# Interface variants of a minibinder against a Rhodococcus tRNA methyltransferase

The starting design is a 68-residue minibinder that lays a short strand and two of its three helices against tRNA (guanine-N1)-methyltransferase from Rhodococcus. All structures and outcomes here are computed rather than measured, and real binding may differ.

Target sequence: MDIPPLHEDLPTVRAWVQESTVWTARRGGRLVGAVRGTADGTAWQIGRLMVAPDLAGNGLGRRLLQHVEQNAPEHTTSFELFTGSKSVRNIRLYTRAGYSQLPPDPSHIPGVVYLSKPNAINSD

Starting design: SETFEKPEEFDFDFFQIADYLFELPPKERKKTLKEYKKILKEMEKKGIKNEGYEALKAAVEMFEFAEN

Structure prediction before any mutation:
């Protein structure tokens, strides 16, 4: 019987929590989605976008992405994220949401796609 | 319809547990979820509802309805 990995990354997770804001989506009390935003200068780093498997393709991922973008710090100039190069569903979601792949960079991790979207100026 | 919340104490262990579950083959994921439910019941019996409990419970909830 496998023990759940409840404490394996405590030091890493705690540092991550101090720098991150998480939003959750619930349906009738059930946690069905989560997403994280982290400020890095004027960039809003978006990560850990997750949707319950039975709701994949129902638009919840797009709504979570919109929600975390709408809650970016006021001075945010770009939204930035990365995903595995084989994550076709995620790449399609981000592309449809207006993200573009960043130019290759020596610091990029092989097998990972980096994307960004400029923060549109509020029309208000 | 979904509600979006910014929980003050969302445990990031959830993301690791969810990543692990997403990578399991469906048959093994179902077996693992049953084991996690047993662990949750043991923690509840002992009155343990700490951050690890909440993360495990949230992960099980996210995946449990996918098996219907």
């Amino acid at each position: 019987m496998d023990i759940p990995p409840l404490h394996e990354d405590l030091p890493t997770v705690r540092a991550w929590v101090q720098e991150s804001t998480v939003w959750t989506a619930r349906r009738g009390g059930r946690l069905v989605g989560a997403v994280r935003g982290t400020a890095d200068g004027t960039a809003w780093q978006i990560g850990r976008l997750m949707v319950a498997p039975d709701l994949a393709g129902n638009g919840l991922g797009r709504r979570l992405l919109q929600h975390v973008e709408q809650n970016a710090p006021e001075h945010t100039t770009s939204f930035e994220l990365f995903t595995g190069s084989k994550s076709v569903r995620n790449i399609r979601l981000y592309t449809r949401a207006g993200y573009s792949q960043l130019p290759p960079d020596p610091s990029h991790i092989p097998g990972v796609v980096y994307l960004s979207k400029p923060n549109a100026i509020n029309s208000d | 319809s979904e509600t979006f919340e910014k929980p003050e104490e969302f445990d990031f262990d959830f993301f690791q547990i969810a990543d692990y579950l997403f990578e399991l083959p469906p048959k093994e994921r179902k077996k693992t979820l049953k084991e996690y439910k047993k662990i949750l019941k043991e923690m509840e019996k002992k009155g343990i509802k700490n951050e690890g409990y909440e993360a495990l419970k949230a992960a099980v909830e996210m995946f449990e309805f996918a098996e219907n």

The binder's strand pairs with the target strand bearing T24 and R26, while binder F4 rests against a neighboring target helix. The binder's first helix covers a patch around target V22 and M50, and its third lies near target L31 and P53. Each round applies one or two swaps to the running best, initially this design.

## The binder's strand

Round 1 makes T3->E, at a residue whose backbone hydrogen-bonds to that of target R26. The variant is predicted to be a worse binder than the running best. It cannot be placed reliably on the target, possibly because glutamate favors a strand less than β-branched threonine does.

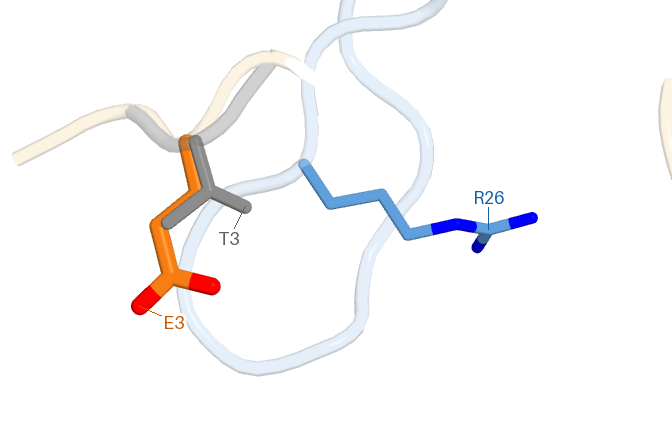
T3->E beside target R26, with the old side chain gray, the new one orange and target residues blue. In every panel, a dashed line is a polar contact in that particular model; the text counts only contacts that most of the models share.

Round 2 tests E5->D. E5 pairs with the backbone of target T24 and forms a salt bridge with target R26. Binding is expected to decrease relative to the running best, and no dependable pose emerges. Aspartate keeps the charge, so its shorter reach or poorer strand propensity may be responsible.

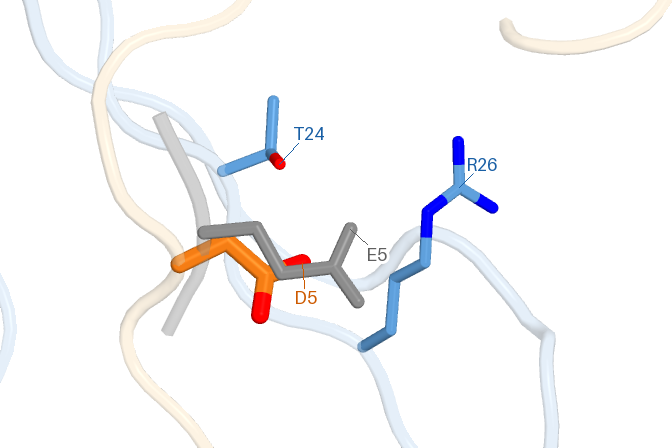
E5->D with target T24 and R26, the variant overlaid on the earlier pose.

In round 3, F4->W enlarges the ring that sits among target A25, L60, R63, L64 and H67. The binder's modelled hold on the target is weaker. Its placement is uncertain, but the indole may be too bulky for this pocket.

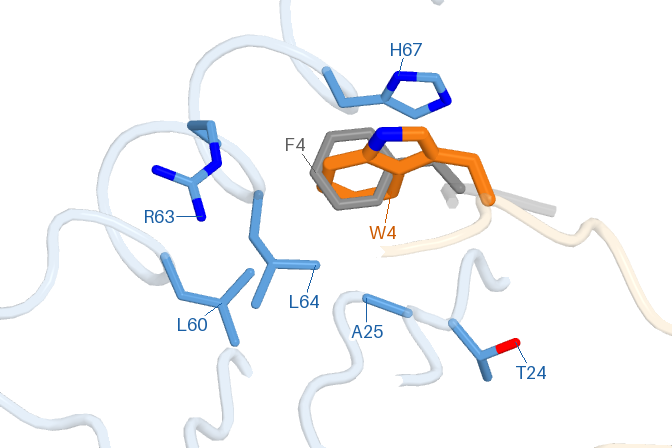
F4->W among target T24, A25, L60, R63, L64 and H67.

## The helices and the adjoining strand

Round 4 introduces F65->Q in the third helix, where F65 leans on target R30. Following the swap, the complex is predicted to be about equally stable. Q65 still meets that arginine, suggesting that the ring is dispensable, and binder F12 and F14 pick up target R36 and A34, respectively. The starting design remains the running best.

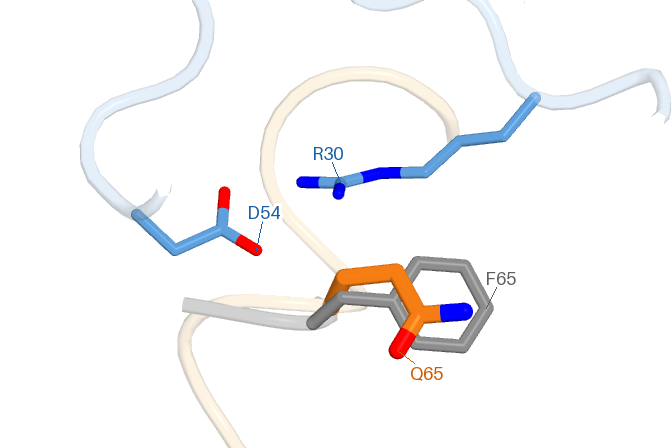
F65->Q near target R30 and D54.

Round 5 combines E5->H with F15->L. E5 makes the salt bridge to target R26, and F15 covers target V22, A34, R48 and M50. The computed interface is plausibly more stable, and both swaps are carried forward.

H5 keeps the strand pairing, adds a backbone hydrogen bond to target T24 and lies against target R26. The smaller L15 touches target W16 and V22. The whole binder shifts: its P7 moves from target T24 to V22, its F10 moves to target R26, and its E9 forms a salt bridge with target R14. This reseating may explain the gain, which cannot be assigned to either swap alone.

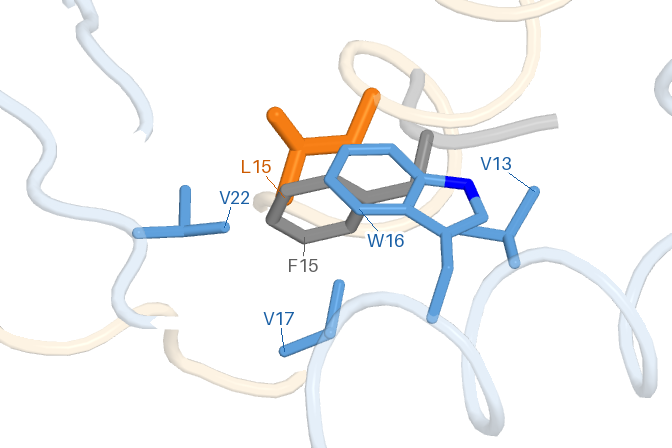
F15->L with target V13, W16, V17 and V22, the old binder overlaid on the new pose.

Round 6 applies F10->Q to the ring now resting on target R26. The variant is a better predicted binder than the running best, and Q10 is kept. Glutamine touches the same arginine, and its polar amide may suit that charged neighbor better than a hydrophobic ring.

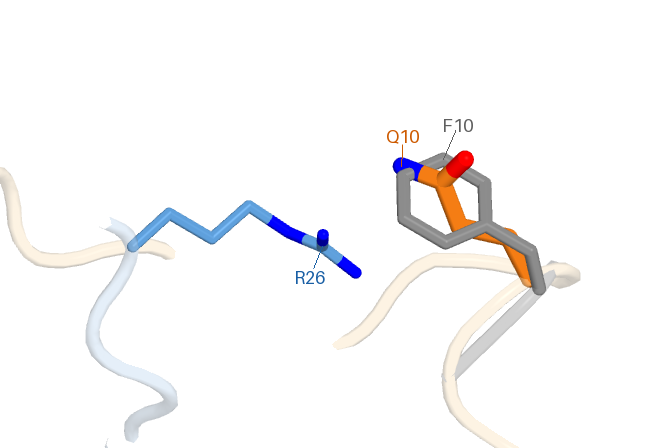
F10->Q beside target R26.

Round 7 makes E9->L. E9 has no consistent target contact, its salt bridge to target R14 appearing only in some predictions. Binding is expected to decrease sharply. L9 finds no steady partner, and binder Q16, L56 and M62 lose their packing against target P5, I3 and L31, respectively. Local contacts do not explain so large an effect, although glutamate may stabilize the start of the helix or offer loose electrostatic attraction.

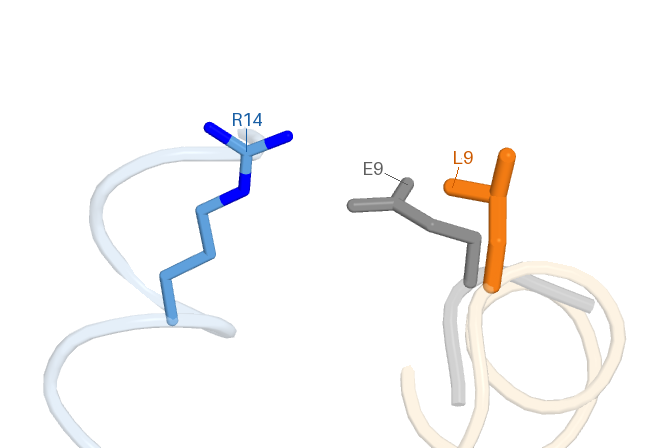
E9->L near target R14.

Round 8 tries F65->E, with F65 lying against target P53, A56 and R89 in the shifted pose. The binder's predicted hold is essentially unchanged. E65 retains target P53 and forms a salt bridge with target R89, perhaps trading nonpolar contact for charge pairing. The swap is not kept.

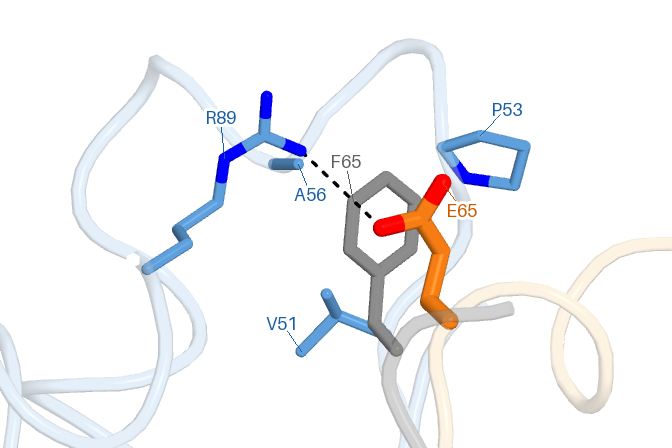
F65->E with target V51, P53, A56 and R89.

In round 9, I17->Q alters a first-helix residue that touches P5 and L6 in the target's N-terminal loop. The modelled complex is about equally stable, and the running best stands. Q17 has no lasting target contact, and binder D13, Q16 and Y20 also lose packing against the loop, which suggests that this packing contributes little.

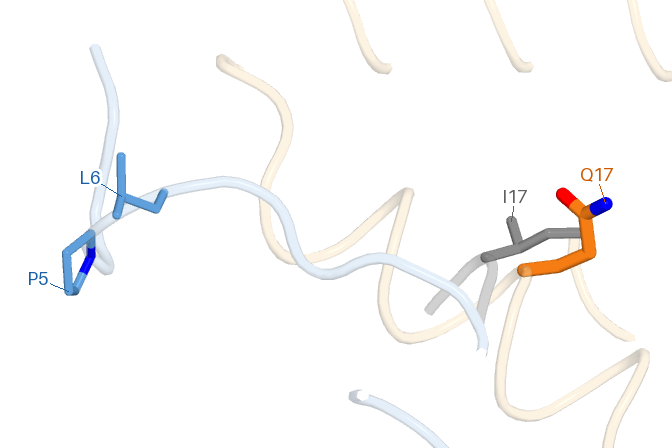
I17->Q beside target P5 and L6.

Round 10 pairs Q10->W with D13->M, at residues touching target R26 and L6, respectively. The interface is predicted to be far less stable. M13 still meets target L6, but W10 has no steady partner. Binder F14, F22 and M62 lose target M50, R48 and G33, respectively, although M62 gains target A52. A penalty for a ring at position 10 would agree with round 6, but either swap could be responsible.

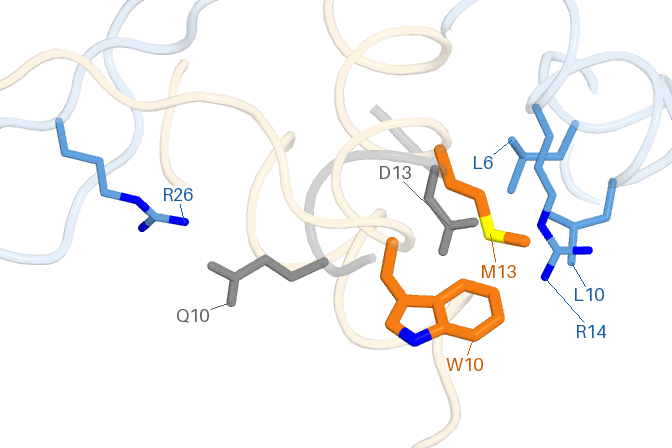
Q10->W and D13->M with target L6, L10, R14 and R26.

## The strand and its link to the first helix

Round 11 makes K6->F in the binder's connecting loop, where lysine lies against target W23. The variant is predicted to bind far worse than the running best. Without a reliable pose, contacts cannot explain the loss, though the loop may need a flexible or polar side chain here.

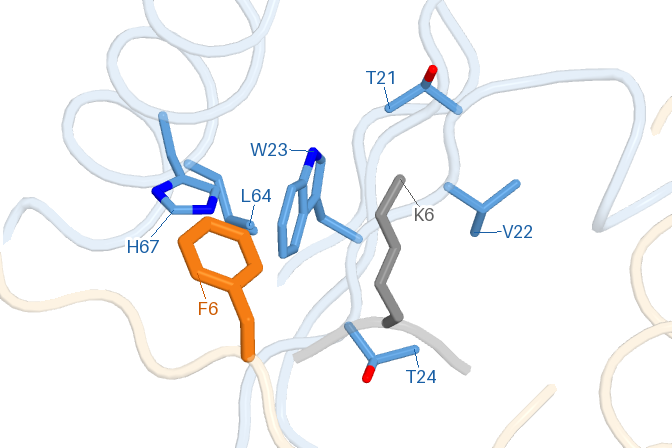
K6->F overlaid on the earlier pose, with target T21, V22, W23, T24, L64 and H67.

Round 12 combines F4->Q and E9->Y. F4 fills the pocket between target A25 and the helix bearing L64, whereas E9 lacks a steady partner. Binding is expected to fall greatly. In a shifted pose, Q4 touches target W23 and hydrogen-bonds to target H67, and Y9 meets target V13. Binder T3 and H5 lose their strand pairing, and binder E2 loses its salt bridge to target R27. Removing the ring plausibly unseats the strand, but position 9 is also sensitive and may contribute.

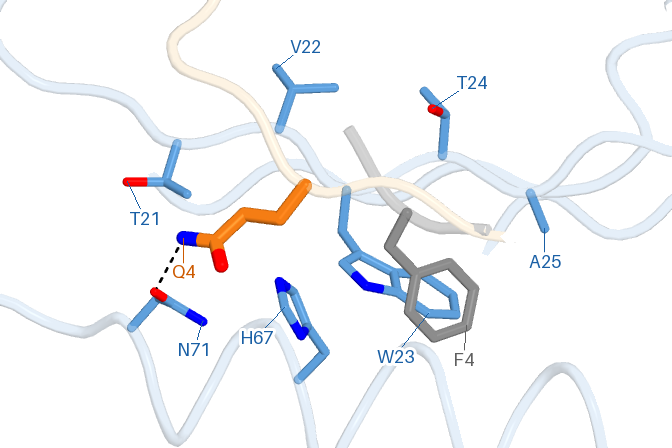
F4->Q with target T21 through A25, H67 and N71.

## The third helix and the surface around target M50

Round 13 tests F63->V, where F63 rests on target M50. The binder's predicted hold is much stronger, and V63 joins the running best. Valine only grazes that methionine, while binder M62 exchanges target G33 for A52 and binder A66 gains a backbone hydrogen bond to target N90. The smaller side chain may let the end of the helix settle more favorably.

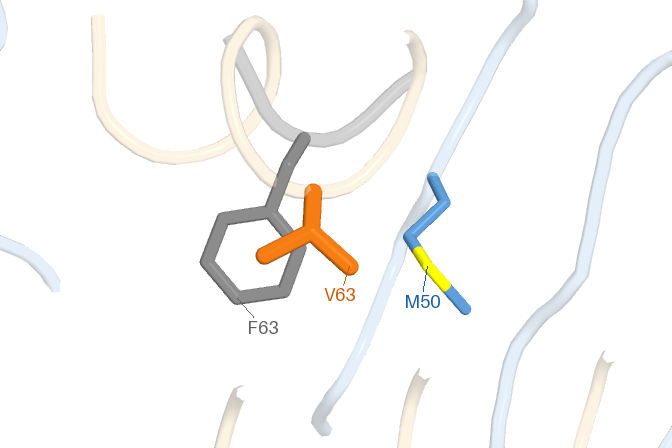
F63->V beside target M50.

Round 14 makes Q16->F and M62->R. Q16 hydrogen-bonds to the backbone of target P5 and E8, and M62 nestles among target L31, V32, M50, V51 and A52. Following these swaps, the computed complex is much less stable.

F16 touches target P5, E8 and V13 but cannot make those hydrogen bonds. R62 keeps target M50 and A52 and bonds to the backbone of target L31, yet brings its positive charge close to target R30. Binder F4, Q10 and D11 also lose packing. Both the repulsion and the missing bonds are plausible causes.

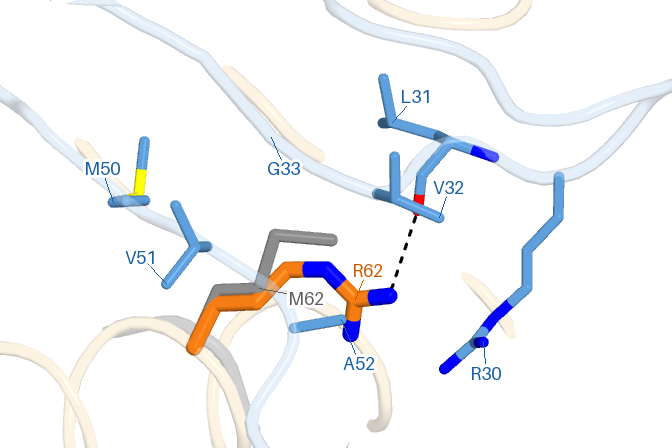
M62->R among target R30 through G33 and M50 through A52.

## The first helix's flank and the strand edge

Round 15 applies I17->K opposite target P5 and L6, both of which I17 touches. The modelled interface is plausibly as stable as before, and I17 stays. K17 retains only target L6, and binder D13 and Q16 lose contacts with the loop while binder M43 gains target I3. As with glutamine, the position appears tolerant.

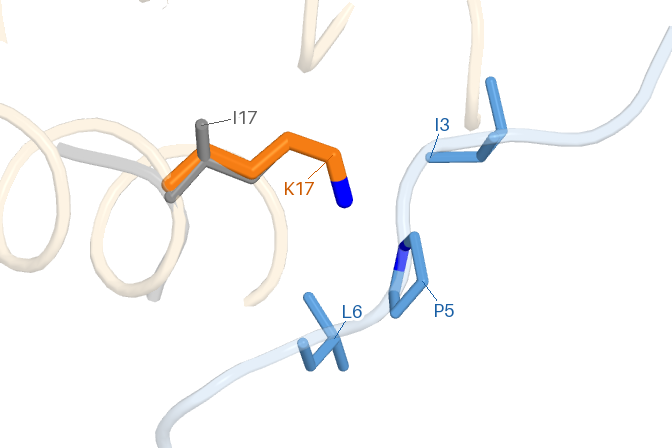
I17->K with target I3, P5 and L6.

In round 16, F12->Q replaces a ring lying on target R14 and V17. The variant is predicted to bind about as well as the running best and is not adopted. Q12 just brushes target V17, and binder Q16 loses its bond to target E8, so neither that bond nor the ring seems essential.

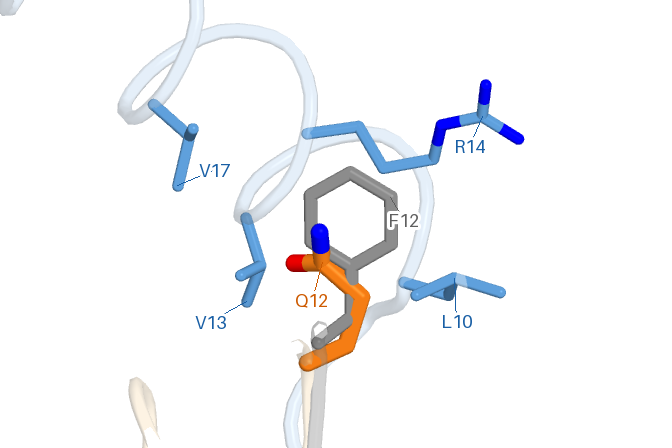
F12->Q with target L10, V13, R14 and V17.

Round 17 makes H5->Q, at a residue held to target T24 by backbone hydrogen bonds. Binding is expected to stay roughly level, and H5 is retained. Q5 preserves those bonds, although binder P7 loses target V17 and binder Q16 its bond to target E8. Backbone pairing probably matters more here than the imidazole.

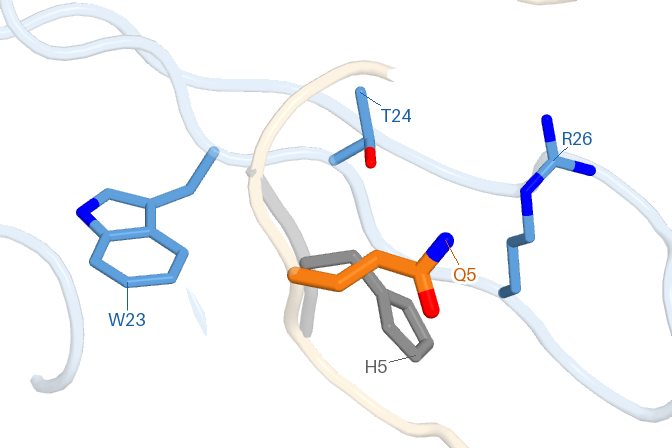
H5->Q with target W23, T24 and R26.

## The whole interface

The best design overall comes from round 13 and carries E5->H, F10->Q, F15->L and F63->V. It has a confidently modelled interface and is predicted to bind far better than the start.

Final design: SETFHKPEEQDFDFLQIADYLFELPPKERKKTLKEYKKILKEMEKKGIKNEGYEALKAAVEMVEFAEN

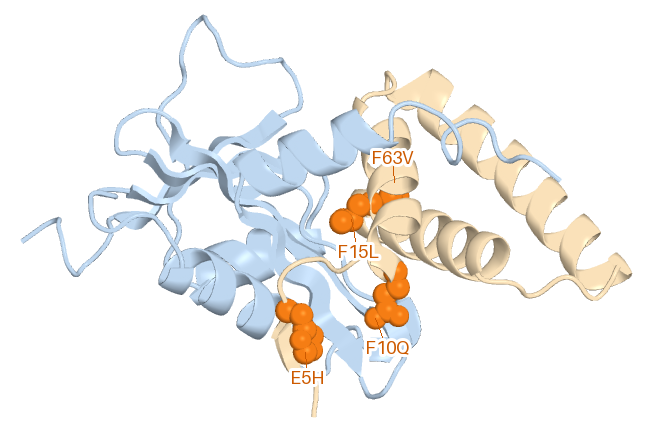
The final complex, with the target pale blue, the binder pale orange and side chains that differ from the start as orange spheres.

The predictions favor a binder strand that pairs with target T24 and R26, with threonine at position 3, histidine or glutamine at 5, and phenylalanine at 4 filling the pocket beside target L64. In the binder's helices they favor polar glutamine at 10 and compact valine at 63. Leucine at 15, a hydrogen-bonding glutamine at 16 and nonpolar methionine at 62 belong to the favored arrangement, although the evidence for each comes from paired swaps. Binder positions 12, 17 and 65 accept polar replacements with little predicted change.

The predictions disfavor glutamate at binder position 3, tryptophan at 4, aspartate at 5, and hydrophobic replacements for K6 or E9. Aromatic bulk at 10 or 63 also appears best avoided, as does, less certainly, a positive charge at 62 beside target R30.